# Substitutions in a nanobody against a HicA family toxin

The target was a HicA family toxin from a type II toxin-antitoxin system of Piscirickettsia salmonis.

Target sequence: MNNKHKKTLREIYTDPIKVNIVWSDVEKMLIAAGATIEERSGSAIAIFLGDEYLGIHRPHPERTTQRYVVKKVRELLKRNGIHA

Starting nanobody (VHH, 121 residues): QVQLVETGGGSVQAGDSLTLSCAASERIPDNLWIGWYRQVPGKEREPVAALLPNLDVTNYADSVEGRFTISRDNAKNTMYLRMSSLKPEDTAVYYCAASNGYLFKGEPLYWGQGTQVTVSS

Predicted starting complex, target first:
């Protein structure tokens, strides 16, 4: 899992933004980094990492992460000192 | 609940190397940041090095980058700070720490009693 998490981290930091990043891999990588994820209504979730919060919608019916979510995850990681 | 104990401090000459150890009374979860702070008398503690084990991410203060290396031995619940090319400015009490947030940004959950490092010119 550590190697897969590191791969996902590199993918989040890749430019141009990749459109084929599987959301469940991003979610698992965030949890491995110490994030907690709270379910909200519908597909909405709240991601807490350190003292920071990110609200997004899980992709549906797709498995892959929308580009704007990749950007938001990248910025969350940067503010928490997690670089690829 | 977790006790952290630093060892390996001492007096050395400028240019020498020294390795600090930090023993934890129980395993620190891999999703917590671990690392080192230092404090010069009369100044606030400052972060020196940080490691997020699950992602193998390391960060260093600019003043030590390239000279210090943080690592961990999972088998022994021990983390290390290898310090090379030591300067008199590195003289401080060094504390190991663990935190649920990035060490360079937040306050640690746990830290030890500290170990003195003195570097003479």
């Amino acid at each position: 899992m550590n190697n897969k998490h590191k791969k996902t981290l590199r993918e989040i930091y890749t430019d141009p933004i990749k459109v084929n990043i599987v959301w469940s891999d991003v979610e698992k990588m965030l949890i491995a980094a110490g994030a907690t994820i709270e379910e909200r209504s519908g597909s909405a979730i709240a991601i807490f990492l350190g003292d920071e919060y990110l609200g997004i919608h899980r992709p549906h019916p797709e498995r892959t992460t929308q580009r704007y979510v990749v950007k938001k995850v990248r910025e969350l990681l940067k503010r928490n000192g997690i670089h690829a | 609940q977790v006790q952290l104990v630093e060892t390996g401090g001492g007096s050395v000459q400028a240019g020498d190397s020294l390795t600090l150890s930090c023993a934890a009374s129980e395993r620190i979860p891999d999703n917590l940041w671990i690392g080192w702070y230092r404090q010069v008398p009369g100044k606030e503690r400052e972060p020196v090095a940080a490691l997020l084990p699950n992602l193998d991410v390391t960060n260093y203060a600019d003043s030590v980058e390239g000279r210090f290396t943080i690592s961990r031995d999972n088998a022994k619940n021990t983390m290390y700070l290898r310090m090379s090319s030591l300067k008199p400015e590195d003289t401080a009490v060094y504390y190991c720490a663990a935190s649920n947030g990035y060490l360079f940004k937040g306050e640690p959950l746990y830290w030890g009693q500290g170990t003195q490092v003195t570097v003479s010119s």

The site took in helical target residues (His5, Lys6, Leu9, Met29, Ile31 to Ala33, Arg79 and Asn80), Glu52 on a strand, and loop residues (Asn2, Gly34, Gly50, Asp51 and Gly81 to His83). Numbering runs sequentially along each chain and follows no antibody scheme.

All structures and outcomes here came from computational prediction, and none from an assay. Each variant carried one substitution and was compared with the template, the best design up to that point.

## 1. Asp56 to Asn

Asp56, in the binder's CDR2, formed a salt bridge with target Lys6. With Asn in its place, predicted association was strongly disfavored relative to the template.

The variant could not be placed on the target with confidence. Asn has nearly the shape of Asp but no charge, so the loss of attraction to the lysine was the likely cause.

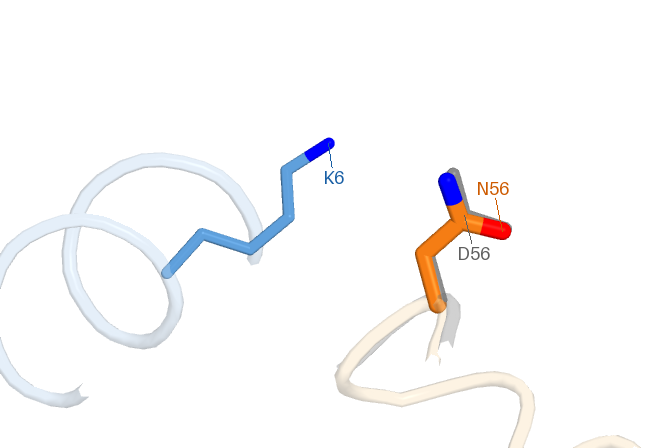
Asp56 to Asn near target Lys6, overlaid on the template's pose, with the old side chain in gray, the new one in orange and the target in blue. Each close-up shows one of several predicted models, with close polar atoms joined by dashes; the text follows the consensus of the predictions, so the two can differ.

## 2. Asn54 to Phe

Asn54, in CDR2, lay against target Ala32 and hydrogen-bonded to its backbone. The short version for Phe: much worse predicted binding.

No reliable binding geometry emerged. A phenyl ring cannot replace the amide's hydrogen bond, and it may have been too bulky so close to the target's main chain.

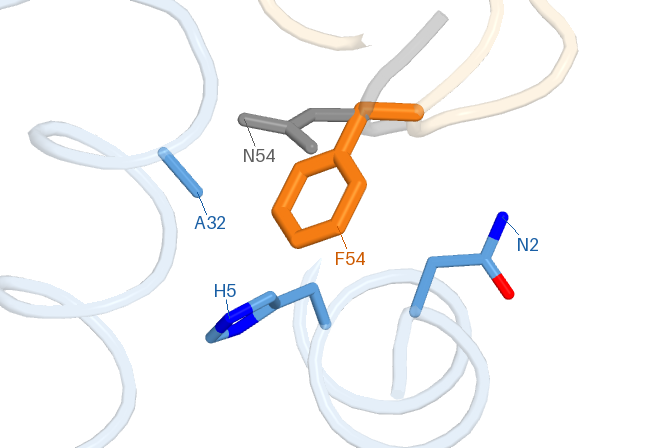
Asn54 to Phe, with target Asn2, His5 and Ala32.

## 3. Asn54 to Tyr

The same Asn54, still bonded to the backbone of target Ala32 in the template, was changed to Tyr. The computed verdict was a large loss.

The complex was again uncertain. Tyr can donate a hydrogen bond, but its hydroxyl sits at the far end of a ring, so the position probably needed a short polar side chain.

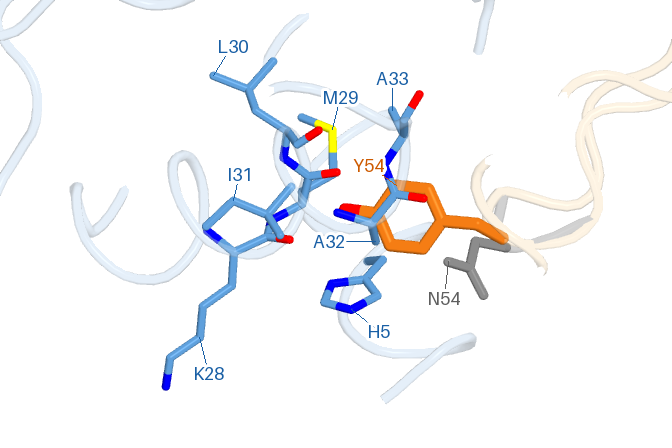
Asn54 to Tyr, overlaid on the template's pose, with target His5 and Lys28 to Ala33.

## 4. Leu55 to Phe

Leu55, in CDR2, rested on target His5, Met29 and Ala33. With Phe here, predicted affinity was raised, and this variant became the template.

Phe55 kept all three partners and also reached target Lys6, Leu9 and Ala32. The broader ring probably covered this largely nonpolar helical patch more fully. The gain came even though binder Lys105, in CDR3, lost its hydrogen bond to the backbone of target Arg79.

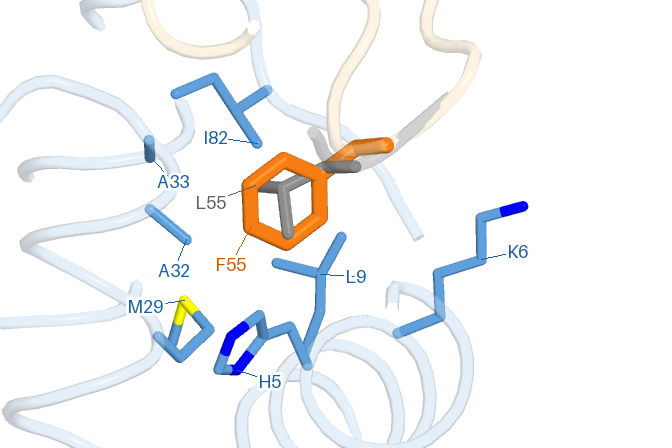
Leu55 to Phe, with target His5, Lys6, Leu9, Met29, Ala32, Ala33 and Ile82.

## 5. Trp33 to Gln

Trp33, in CDR1, lay over target Gly81 and Ile82. For the binder carrying Gln, modelled association was heavily disfavored.

The prediction gave no dependable pose. Glycine leaves the backbone exposed for a flat ring to lie on, and isoleucine offers a hydrophobic neighbor. A flexible polar side chain probably could not cover them as the indole had.

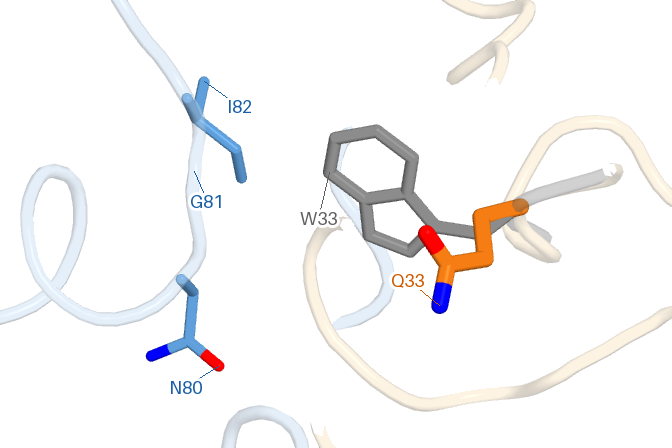
Trp33 to Gln, overlaid on the template's pose, with target Asn80, Gly81 and Ile82.

## 6. Tyr102 to Lys

Tyr102, in CDR3, packed against target Asn80 and Gly81. In brief, the Lys variant was expected to bind far more weakly.

Lys102 still touched both residues, but binder Lys105 lost the salt bridges it made in the template with target Asp51 and Glu52. The tyrosine may have helped position CDR3 in a way that a flexible, charged chain could not.

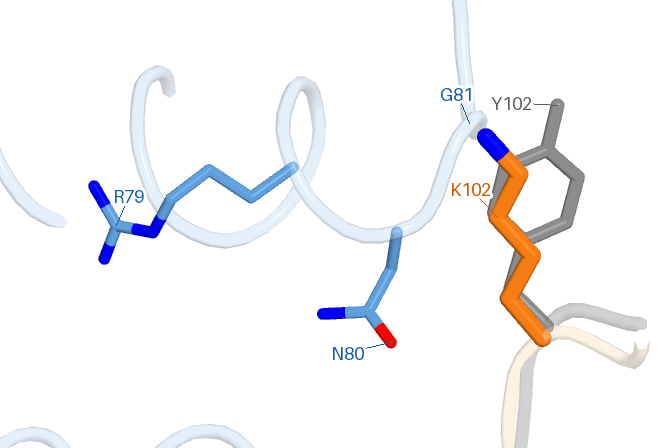
Tyr102 to Lys, with target Arg79, Asn80 and Gly81.

## 7. Asp30 to Gly

Asp30, in CDR1, had no consistent contact with the target. The computed verdict on Gly was a gain, and the new template carried it together with Phe55.

Gly30 only grazed target Ala32, and binder Asn54 stopped packing against that residue while keeping its hydrogen bond. These contacts did not explain the improvement. Extra backbone freedom or removal of the charge may have helped CDR1 settle.

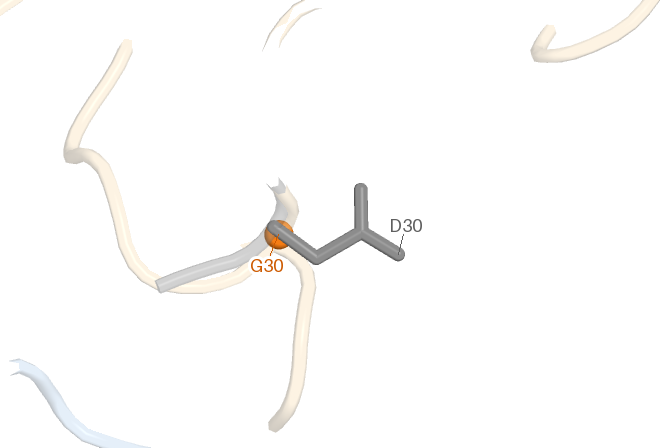
Asp30 to Gly, with no target residue near enough to be drawn.

## 8. Thr58 to Lys

In the current template, Thr58 of CDR2 hydrogen-bonded through its backbone to target His83. With Lys here, predicted affinity was neither clearly raised nor lowered, and Thr was kept.

Lys58 made no lasting target contact, and the salt bridge from binder Asp56 to target Lys6 also disappeared. The contacts did not explain why these losses cost so little.

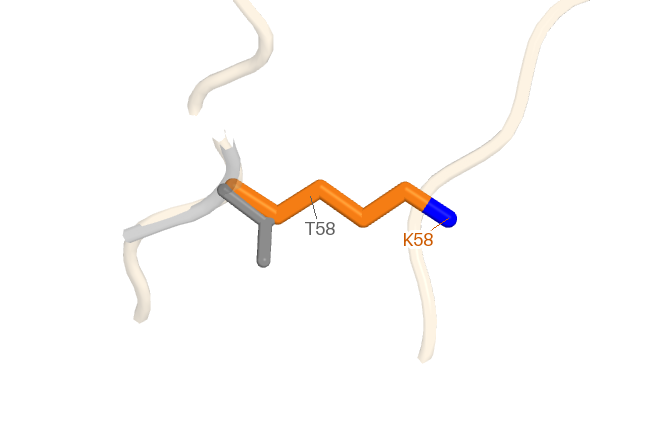
Thr58 to Lys, with no target residue close enough to appear.

## 9. Tyr102 to Gly

Binder Tyr102, which lay on target Asn80 and Gly81, was replaced by Gly. Predicted association was disfavored relative to the template.

Gly102 merely brushed Asn80, while binder Asn59 picked up packing against Gly81. That addition apparently did not make up for the surface the ring had covered.

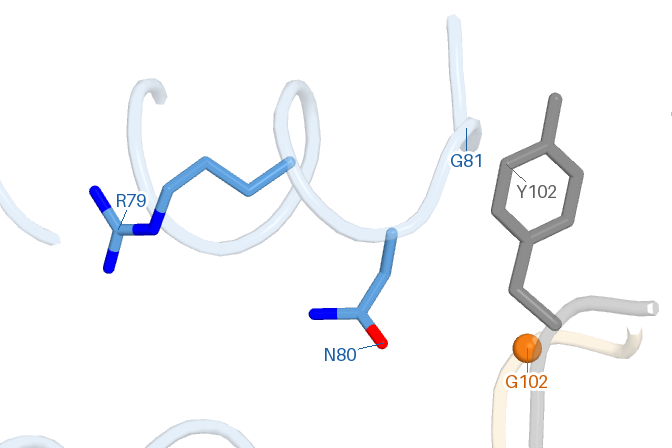
Tyr102 to Gly, with target Arg79, Asn80 and Gly81.

## 10. Tyr102 to His

His was the next replacement for Tyr102 and its contacts with target Asn80 and Gly81. The short version: binding was predicted to be weaker.

His102 held Asn80 but not Gly81, and binder Val57, Thr58 and Asn59 all lost their contacts with target His83. The smaller, more polar ring seemed an incomplete substitute, with effects that reached CDR2.

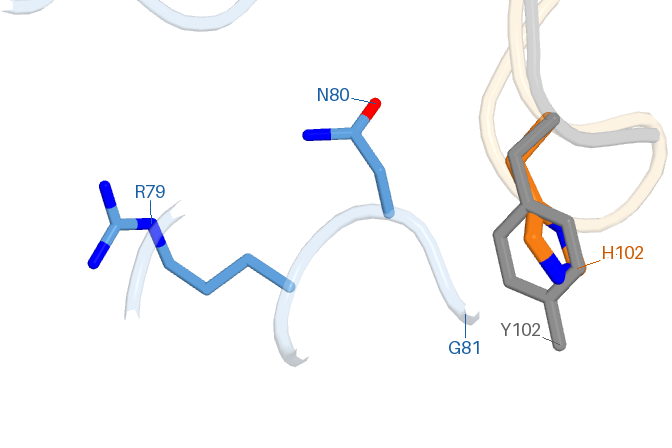
Tyr102 to His, with target Arg79, Asn80 and Gly81.

## 11. Asn59 to Tyr

Asn59, in CDR2, hydrogen-bonded to target His83 and to the backbone of Gly81. For Tyr, the modelled result was a loss.

Tyr59 found no stable partner. Binder Trp33 also came off target Ile82, and Thr58 lost its backbone bond to His83. The compact amide had probably helped hold the target's C-terminal loop against the binder.

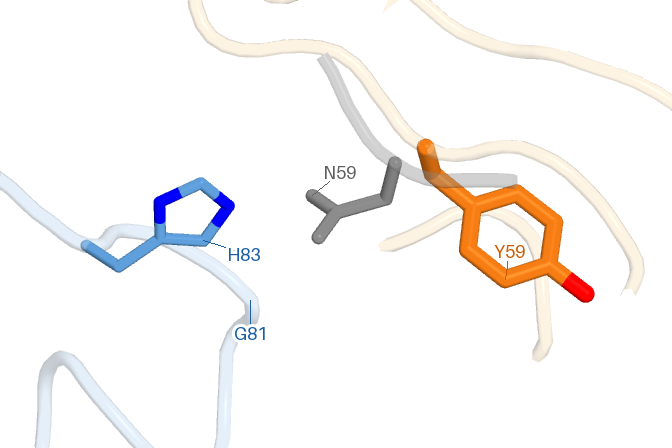
Asn59 to Tyr, with target Gly81 and His83.

## 12. Asn31 to Gln

Asn31, in CDR1, sat against target Gly34. With Gln, predicted affinity stayed about level, and the template was unchanged.

Gln31 made the same contact. There appeared to be room for an extra methylene behind the amide, though it reached nothing new.

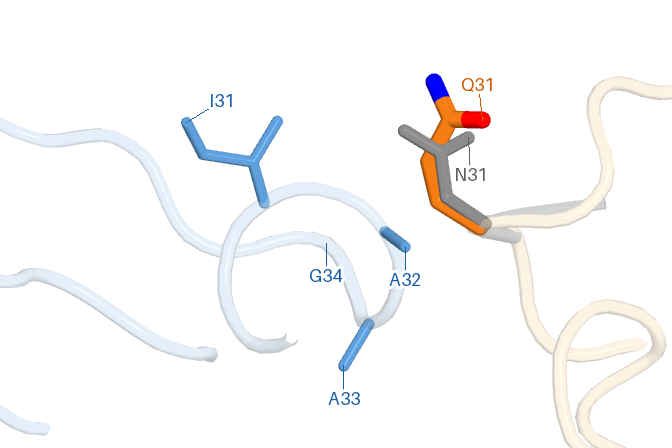
Asn31 to Gln, with target Ile31 to Gly34.

## 13. Trp33 to His

Binder Trp33, covering target Gly81 and Ile82, was changed to His. Computed association fell far below the template's.

No trustworthy arrangement of the complex was found. Aromatic character alone seemed insufficient, since imidazole is much smaller and more polar than indole.

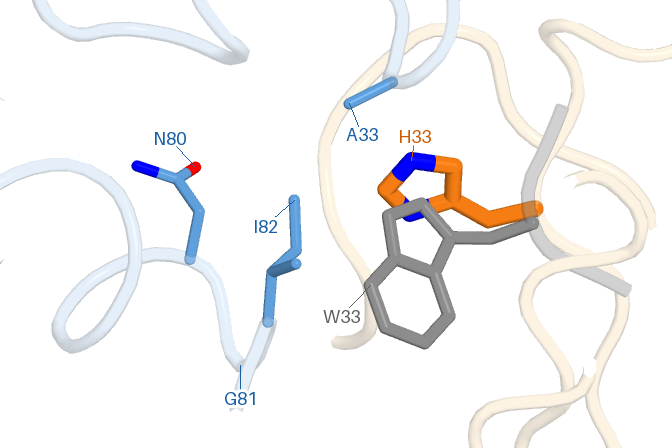
Trp33 to His, overlaid on the template's pose, with target Ala33, Asn80, Gly81 and Ile82.

## 14. Trp33 to Thr

Thr was also tried in place of Trp33 over target Gly81 and Ile82. In short, much poorer binding was expected.

This variant also lacked a credible pose. Taken with Gln and His, it suggested that the position depended on a large, flat, hydrophobic surface.

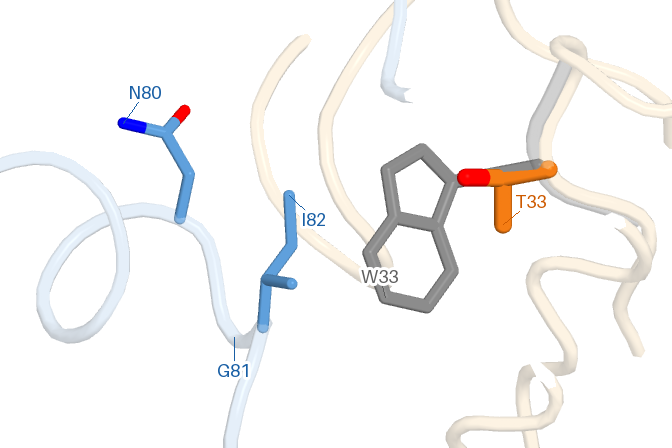
Trp33 to Thr, overlaid on the template's pose, with target Asn80, Gly81 and Ile82.

## 15. Tyr102 to Glu

Binder Tyr102, beside target Asn80 and Gly81, was changed to Glu. The prediction was a large loss.

Glu102 touched only Asn80, and binder Lys105 lost its salt bridge with target Asp51. Both charged replacements had disturbed Lys105 and fared worse than Gly or His. This suggested that charge of either sign added a penalty beyond losing the tyrosine ring.

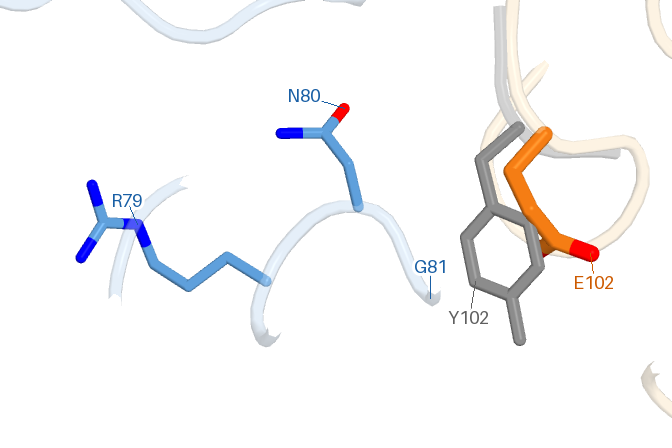
Tyr102 to Glu, with target Arg79, Asn80 and Gly81.

## 16. Asn31 to Leu

Binder Asn31, in contact with target Gly34, was replaced by Leu. Predicted affinity was sharply lowered.

The binder's placement became uncertain. Because Gln had been tolerated, polarity or shape probably mattered more than length. An amide may suit the exposed backbone around Gly34 better than a branched hydrocarbon, although no hydrogen bond had been seen there.

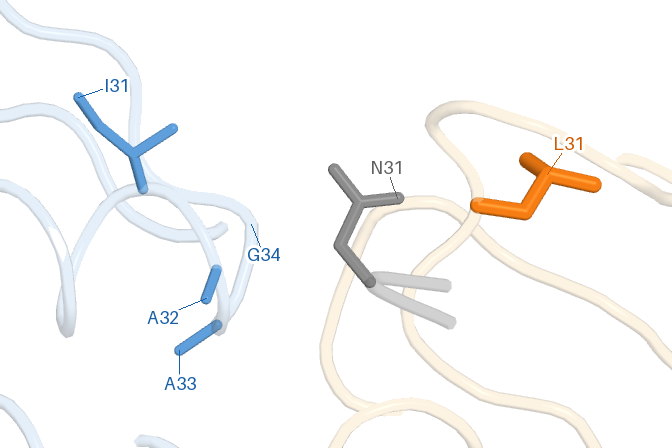
Asn31 to Leu, overlaid on the template's pose, with target Ile31 to Gly34.

## 17. Asp56 to Gln

In this template, binder Asp56 both packed against target Lys6 and formed a salt bridge with it. With Gln, modelled association was strongly disfavored.

Gln56 still reached Lys6, but through a hydrogen bond alone. Both neutral amides had now done badly, which pointed to the negative charge. The Thr58 to Lys variant had lost the bridge at little cost, however, so that one contact may not be the whole explanation.

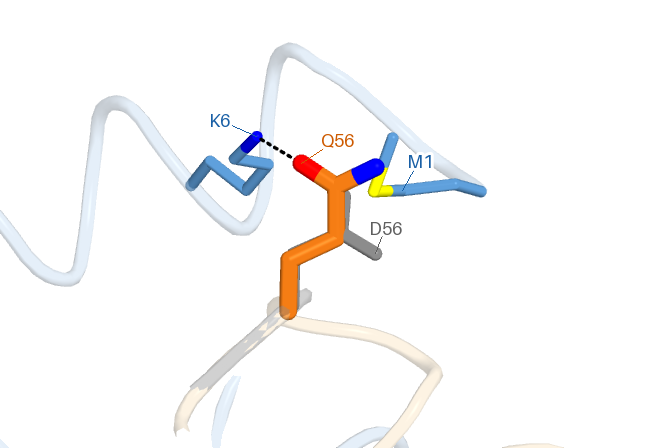
Asp56 to Gln, with target Met1 and Lys6.

## What this target wants from a binder

The best design carried Leu55 to Phe and Asp30 to Gly. It was predicted to bind better than the starting nanobody, with a confidently modelled interface in which binder Lys105 again bonded to the backbone of target Arg79.

Final sequence: QVQLVETGGGSVQAGDSLTLSCAASERIPGNLWIGWYRQVPGKEREPVAALLPNFDVTNYADSVEGRFTISRDNAKNTMYLRMSSLKPEDTAVYYCAASNGYLFKGEPLYWGQGTQVTVSS

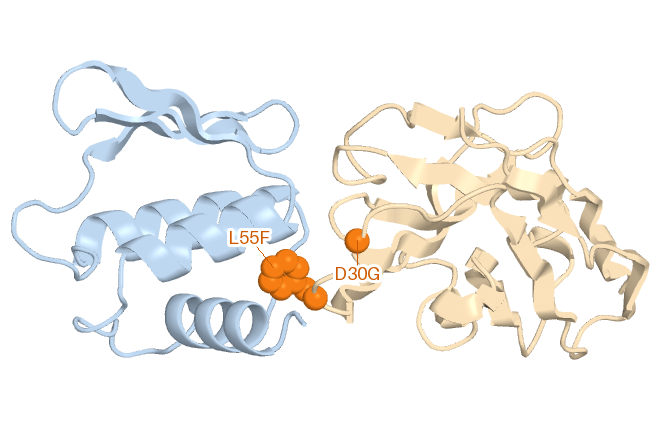
The final complex, with the target in pale blue, the binder in pale orange and the substituted side chains as orange spheres.

The predictions favored aromatic side chains at three binder positions: Phe55 on the helical patch around target Leu9 and Met29, Trp33 over Gly81 and Ile82, and Tyr102 against Asn80 and Gly81. Among the polar contacts, they favored an acidic Asp56 facing target Lys6, Asn54 at the backbone of Ala32, and Asn59 at Gly81 and His83. Binder position 31 accepted either Asn or Gln, position 58 tolerated Lys, and Gly was preferred to Asp at position 30.

Binder Leu52 and Val57 added hydrophobic contact around target Ile82, and Lys105 paired with target Asp51 and Glu52, but none of these three was varied.

The predictions argued against smaller or more polar replacements for Trp33 and Tyr102, especially charged ones at 102. They also disfavored aromatic rings at 54 and 59, Leu at 31, and neutral amides at 56.